User: A glutamate on one of this target's helices lies against the antibody's heavy-chain CDR-H3 loop. The target is a DUF3263 domain-containing protein from Streptomycetaceae, and the binder is an Fv.

Target: MTVDTPDPAPSEDPDGQVGAPDPESDPDPEAGLSERDLAVLAVERRGWPGPGAKERAIRERLGLSPTRYYQQLNALLDDPRALEHDPVTVNRLRRIRDERRGRR

Starting design: VH: EVQLVESGGGLVKPGGSLKLSCAASGFTFSEFHMSWVRQTPEKRLEWVAMIRAGGDKQYYPDSVKGRFTISRDNAKNTLYLQMSSLRSEDTAMYYCARRLLSNFIGYWGQGTLVTVSA VL: DIQMTQSPASQSASLGESVTITCLASQTRGDSVAWYQQKPGKSPQLLIYAADTLLDGVPSRFSGSGSGTKFSFKISSLQAEDFVSYYCQQGYKYRLTFGGGTKLEIK

How do they meet?

Reply: Numbering sequentially along each chain, that glutamate is target E35, touched by heavy-chain L101 and S102. Heavy-chain L100 and light-chain Y49 rest on target L62, while light-chain D56 pairs with target R59. All structures and changes in binding here are computed, not measured. Each round builds on the incumbent, the best design so far.

User: Give me a call on heavy-chain A53Y/D56Q: keep, cut, or indifferent?

Reply: Cut; predicted binding worsens sharply. In CDR-H2, A53 grazes target D15 and Q17, and D56 lies against the like-charged D15. Glutamine should ease that repulsion, while tyrosine may be too bulky, but the variant has no reliable pose to separate their effects.

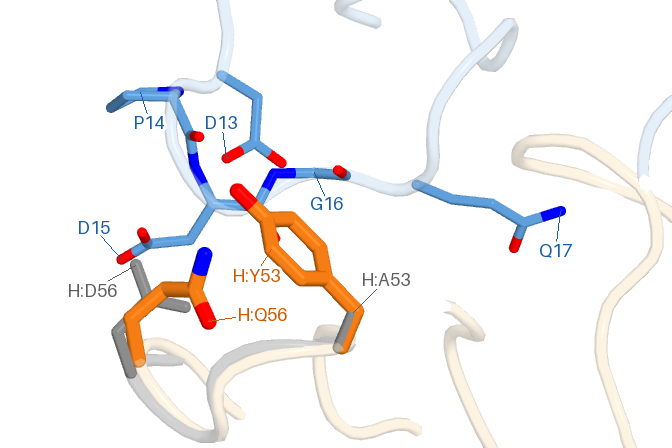
Heavy-chain A53Y/D56Q overlaid on the earlier pose near target D15 and Q17, with old side chains gray, new ones orange and target residues blue. In every panel, a dashed line is a polar contact in that particular model; a bond that most other predictions lack is treated as absent in the text.

User: Does heavy-chain F32Y improve affinity?

Reply: No, predicted affinity drops steeply. F32, in CDR-H1, packs against target E60 and R61, and with tyrosine no dependable complex emerges. The only addition is a hydroxyl, which perhaps lacks room or a partner.

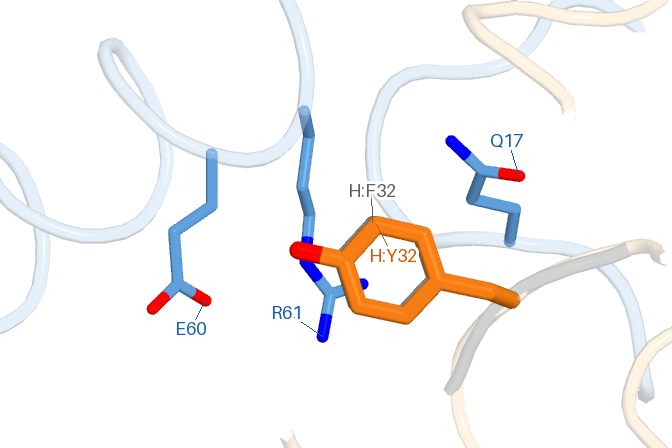
Heavy-chain F32Y overlaid on the earlier pose near target E60 and R61.

User: Is heavy-chain S102D/G106A harmful or helpful?

Reply: Helpful, by prediction, so this becomes the incumbent. Aspartate keeps the backbone hydrogen bond to target E35, but drops serine's bond to target P21 and brings a like charge near E35. The pose shifts, and light-chain Y94 leaves target P23. Position 106 has no steady contact either way. These contacts don't explain the gain, though alanine might stiffen CDR-H3.

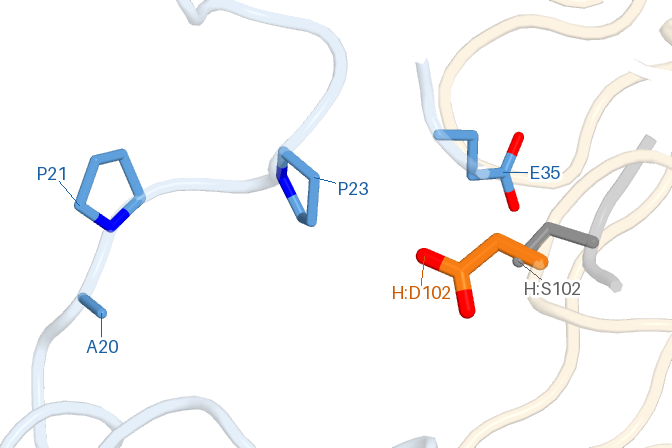
Heavy-chain S102D near target P21 and E35.

User: Would heavy-chain F32T/Y59S hurt the binder's grip?

Reply: Yes, it is expected to weaken binding greatly, leaving no credible pose. Threonine removes the ring lying on target E60, while Y59, in CDR-H2, has no steady contact to lose. Alongside F32Y, this hints that position 32 prefers phenylalanine, though Y59S may contribute.

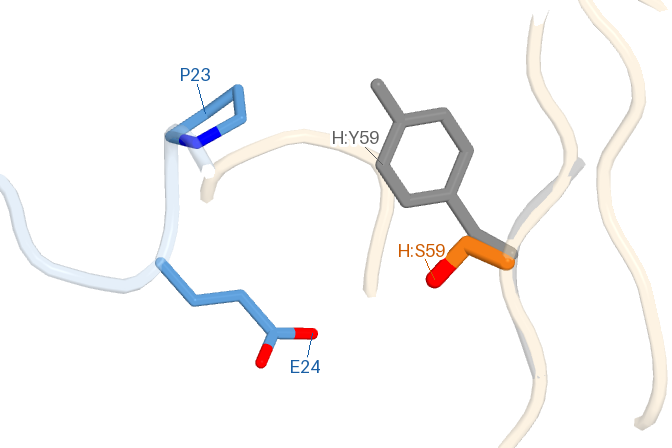
Heavy-chain Y59S overlaid on the earlier pose near target P23 and E24.

User: Where does heavy-chain D56N land relative to the incumbent?

Reply: On par in predicted binding, so it isn't adopted. This aspartate now has no steady target contact, and asparagine merely brushes target D13 in a shifted pose. Its charge seems to matter little.

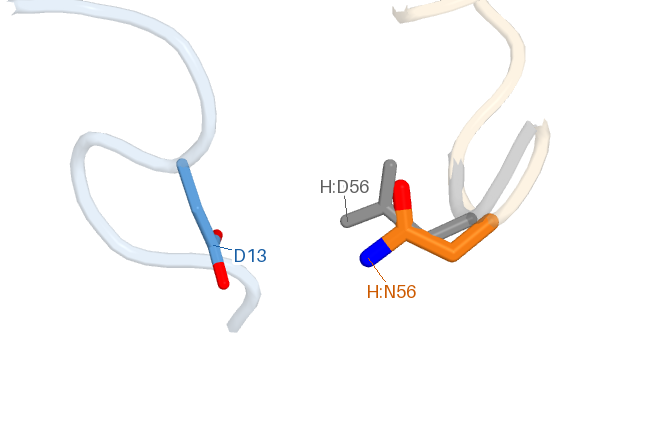
Heavy-chain D56N near target D13, with the old binder overlaid on the new pose.

User: Keep, cut, or indifferent on heavy-chain L100R/light-chain R95K?

Reply: Cut; computed binding is far worse, with no trustworthy pose. Heavy-chain L100 packs against target L62, a greasy contact ill suited to arginine's charge. Light-chain R95, in CDR-L3, forms a salt bridge with target E24 that the shorter lysine might miss. Either could be responsible.

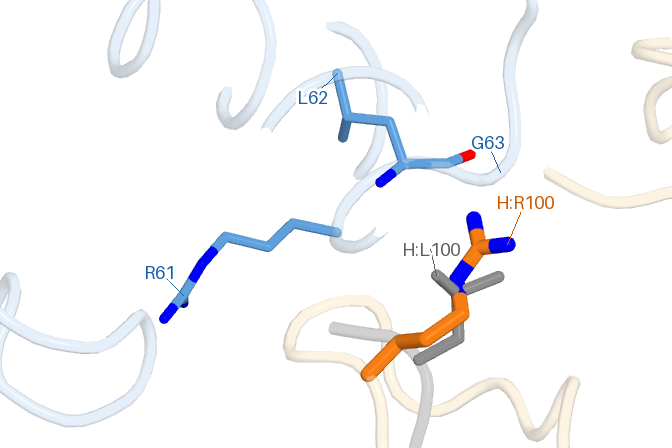
Heavy-chain L100R overlaid on the earlier pose near target L62.

User: Can you tell me whether heavy-chain N103Y/light-chain L54S raises affinity?

Reply: No, modelled affinity falls a long way, and the binder can't be placed reliably. Heavy-chain N103 hydrogen-bonds to target E35 through backbone and side chain, where tyrosine may not fit. Light-chain L54 bonds to target R68 through its backbone, which serine could disturb by changing how CDR-L2 sits.

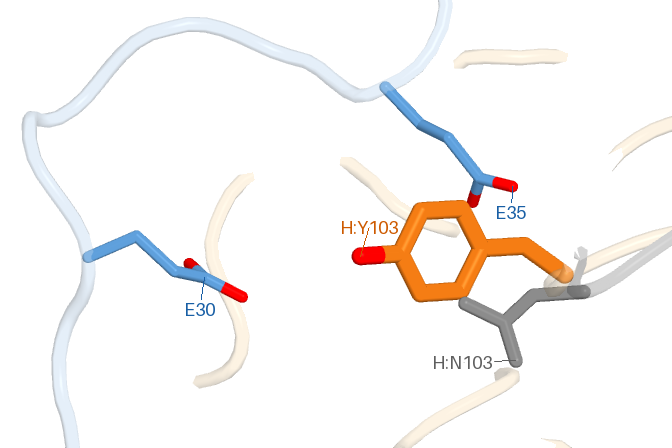
Heavy-chain N103Y overlaid on the earlier pose near target E30 and E35.

User: Harmful or helpful: heavy-chain N103S/light-chain R29K?

Reply: Helpful, the predictions say, and it takes over as incumbent. Heavy-chain S103 keeps asparagine's hydrogen bonding to target E35, and light-chain K29, in CDR-L1, keeps arginine's salt bridge to target D28. The pose shifts, so smaller side chains may allow a better fit with the same partners.

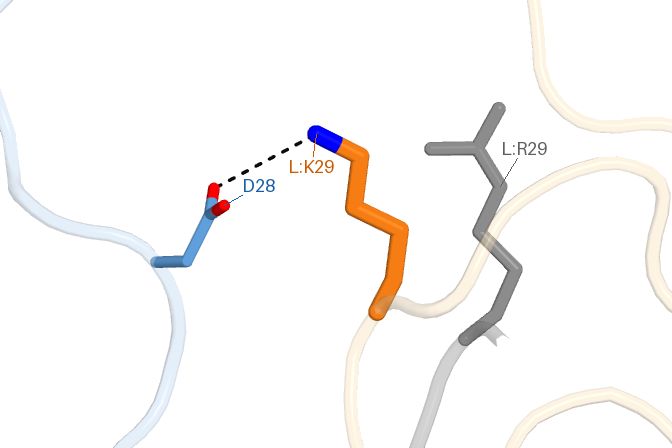
Light-chain R29K near target D28.

User: Would reverting with heavy-chain S103N loosen the grip?

Reply: Yes, it should weaken predicted binding. Asparagine still hydrogen-bonds to target E35 and also packs against it, but the pose moves and light-chain K93 loses its bond to the target D26 backbone. This isolates serine as a contributor, plausibly because a compact donor fits best.

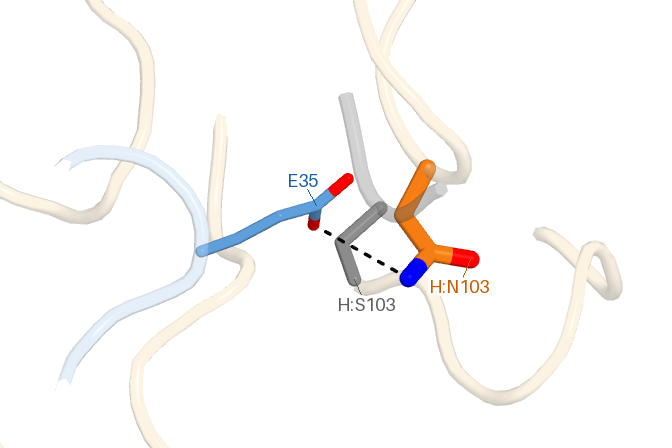
Heavy-chain S103N near target E35.

User: Where does heavy-chain L101V/light-chain T53L stand against the incumbent?

Reply: Far below it in the predictions, without a convincing pose. Heavy-chain L101 spans target E35, A39 and L62, a reach valine may lack. Light-chain T53 hydrogen-bonds to target R36, which leucine's side chain cannot do. Their shares of the loss are unknown.

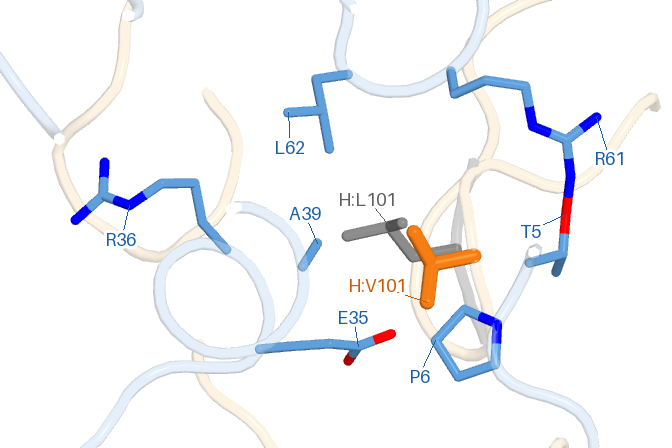
Heavy-chain L101V overlaid on the earlier pose near target E35, A39 and L62.

User: What's your call on heavy-chain R98S/light-chain Y94H?

Reply: Cut; predicted binding worsens greatly. Heavy-chain R98 hydrogen-bonds to the target E60 backbone, and serine makes no steady contact. Light-chain position 94 goes from no steady contact to skimming target E12 and D22. As the pose shifts, heavy-chain L101 leaves target A39 and L62, light-chain K29 loses target D28, and light-chain D31 nears the like-charged target E35. The arginine may anchor CDR-H3, though it isn't tested alone.

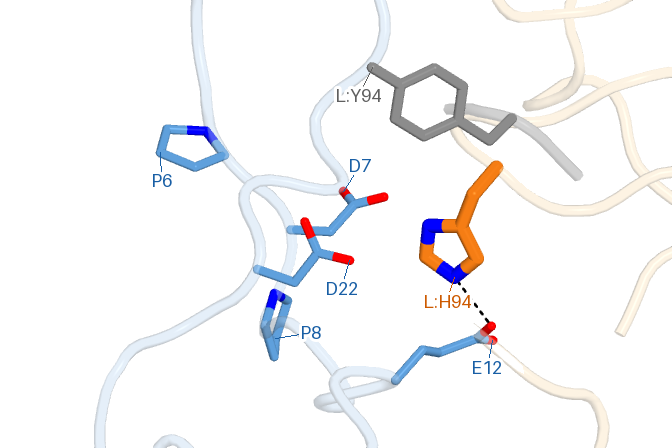
Light-chain Y94H near target E12 and D22.

User: Does affinity improve with heavy-chain E31Q/Y59N?

Reply: No, predicted affinity is steady, and the incumbent stays. Glutamine removes the like charge near target E60 and just touches target R61. Position 59 trades a faint contact with target D22 for a hydrogen bond to target E24. Both look favorable, yet in the shifted pose they bring no net gain.

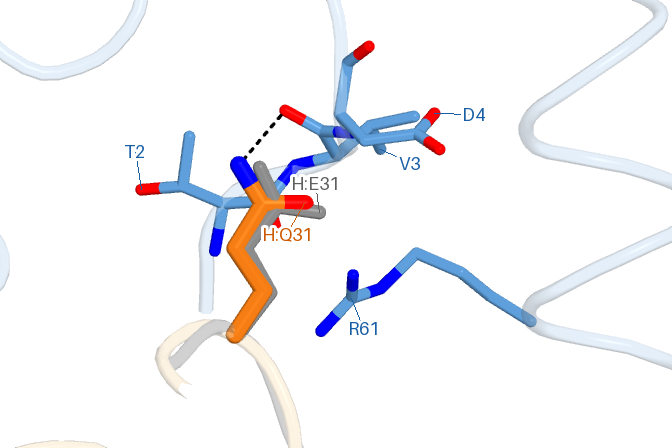
Heavy-chain E31Q near target R61, with the old binder overlaid on the new pose.

User: Is heavy-chain D102S harmful or helpful?

Reply: Neither, going by the predictions, so D102 remains. Serine keeps the backbone bond to target E35 and replaces repulsion with a side-chain hydrogen bond. However, the pose shifts, and light-chain K29 and K93 lose their bonds to target D28 and D26. These effects may cancel; aspartate appears dispensable here.

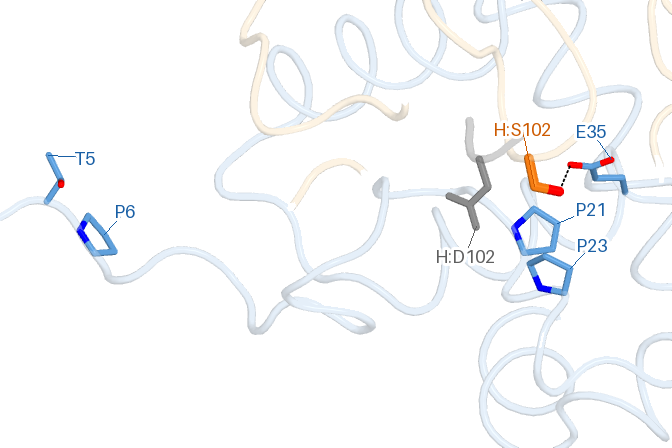
Heavy-chain D102S near target E35.

User: Would heavy-chain E31D/light-chain K93R hurt the hold on the target?

Reply: Yes, binding is predicted to weaken. Heavy-chain D31 swaps repulsion from target E60 for a salt bridge with target R61. Light-chain R93 keeps lysine's contacts with target D26 and adds a bond to the target P27 backbone. But the binder shifts and light-chain K29 loses target D28. That bridge also disappears with D102S at no net cost, so the contacts don't fully explain this drop.

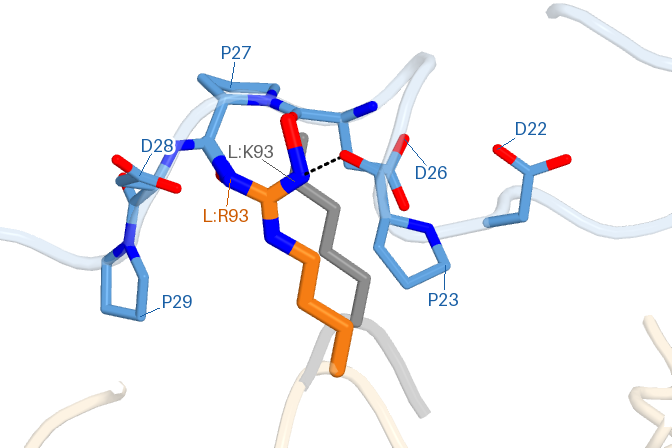
Light-chain K93R near target D26 and P27.

User: Where does heavy-chain F27H/K57M land?

Reply: Level with the incumbent in computed binding, so it isn't carried forward. Histidine, like phenylalanine, only grazes target E60, and position 57 has no steady contact before or after. The pose shifts, but such peripheral changes seem tolerated.

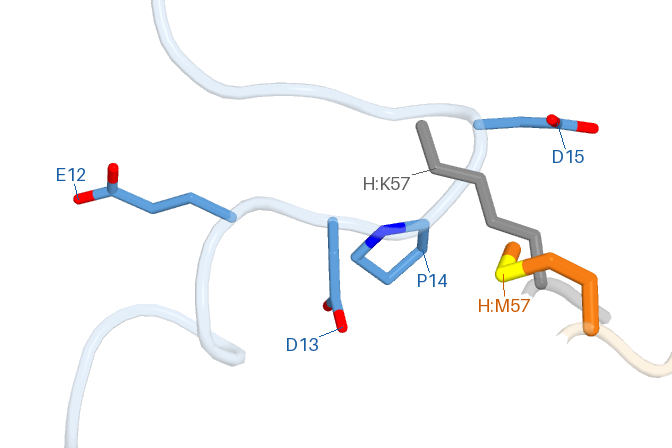
Heavy-chain K57M near target residues E12 to D15.

User: Give me a call on light-chain S32I/A50T.

Reply: Cut; predicted binding worsens. S32 hydrogen-bonds to target E35, whereas isoleucine has no hydroxyl and hardly reaches it. Position 50 skims target R36 either way. The pose moves, pulling heavy-chain L101 off target A39 and L62, and light-chain K29 off target D28. Lost polarity or added bulk could be the cause.

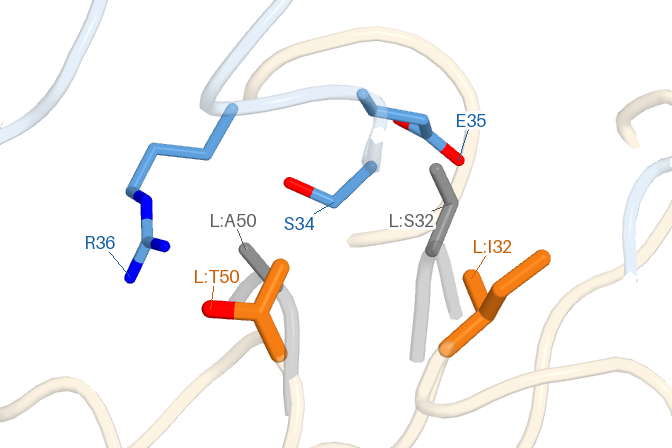
Light-chain S32I/A50T near target E35 and R36.

User: Tell me whether light-chain K29I/R95N improves affinity.

Reply: No, expected affinity drops heavily, and no reliable pose is found. Isoleucine cannot keep K29's salt bridge to target D28, while R95 has no steady contact in the incumbent. Removing both positive charges beside such an acidic stretch of target may be the cost.

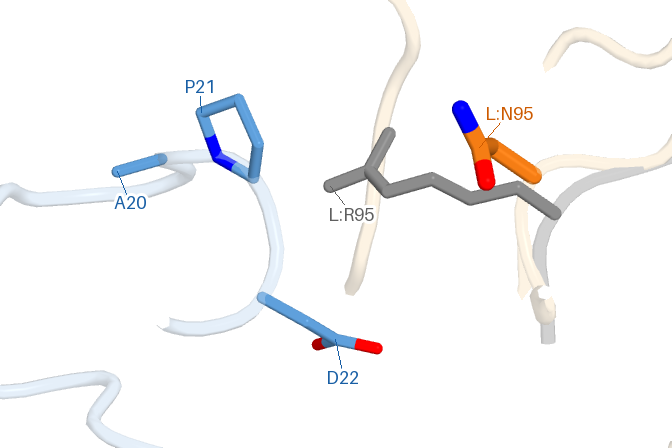
Light-chain R95N overlaid on the earlier pose near target P21 and D22.

User: Is heavy-chain F27L helpful or harmful?

Reply: Helpful, as modelled, making it the new incumbent. Leucine brushes target E60 just as phenylalanine does, while the pose shifts and light-chain K93 loses its bond to the target D26 backbone. The contacts don't explain the gain; leucine may let CDR-H1 settle differently.

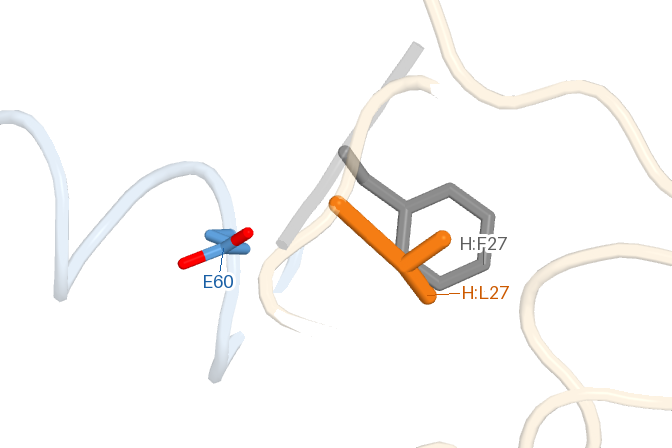
Heavy-chain F27L near target E60.

User: Which design is best overall?

Reply: This one, with heavy-chain F27L/S102D/N103S/G106A and light-chain R29K. Its predicted binding is far better than the starting design's, and its interface is modelled with confidence.

Final design: VH: EVQLVESGGGLVKPGGSLKLSCAASGLTFSEFHMSWVRQTPEKRLEWVAMIRAGGDKQYYPDSVKGRFTISRDNAKNTLYLQMSSLRSEDTAMYYCARRLLDSFIAYWGQGTLVTVSA VL: DIQMTQSPASQSASLGESVTITCLASQTKGDSVAWYQQKPGKSPQLLIYAADTLLDGVPSRFSGSGSGTKFSFKISSLQAEDFVSYYCQQGYKYRLTFGGGTKLEIK

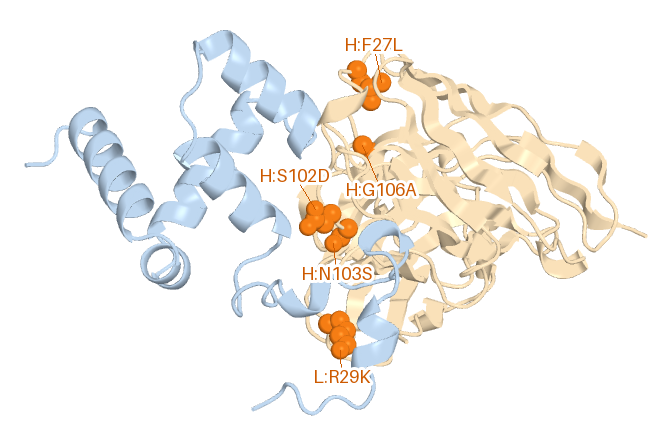
The final complex, with the target pale blue, the binder pale orange and side chains that differ from the start as orange spheres.

User: What does this target want from a binder?

Reply: The predictions favor small hydrogen-bond donors around target E35: serine at heavy-chain 103 and light-chain 32, supported by the backbone of heavy-chain 102 and 103. They favor hydrophobic cover for target L62, from heavy-chain L100 and L101 and light-chain Y49. At target E60, they favor heavy-chain F32 for packing and heavy-chain R98 for reaching the backbone.

Polar partners complete the final model. Light-chain T53 bonds to target R36, light-chain D56 pairs with target R59, and heavy-chain R52 and K57 pair with target D22. Contacts with the target's acidic loop around D26 and D28 vary with the pose, so they are less certain guides.

The predictions argue against tyrosine at heavy-chain 32 and larger side chains at heavy-chain 103. From paired mutations, they more tentatively discourage charging or shortening the CDR-H3 leucines, removing heavy-chain R98, making light-chain 32 or 53 hydrophobic, and stripping positive charge from light-chain 29 and 95. An added hydrogen bond or salt bridge is no guarantee of better predicted binding when the whole pose moves with it.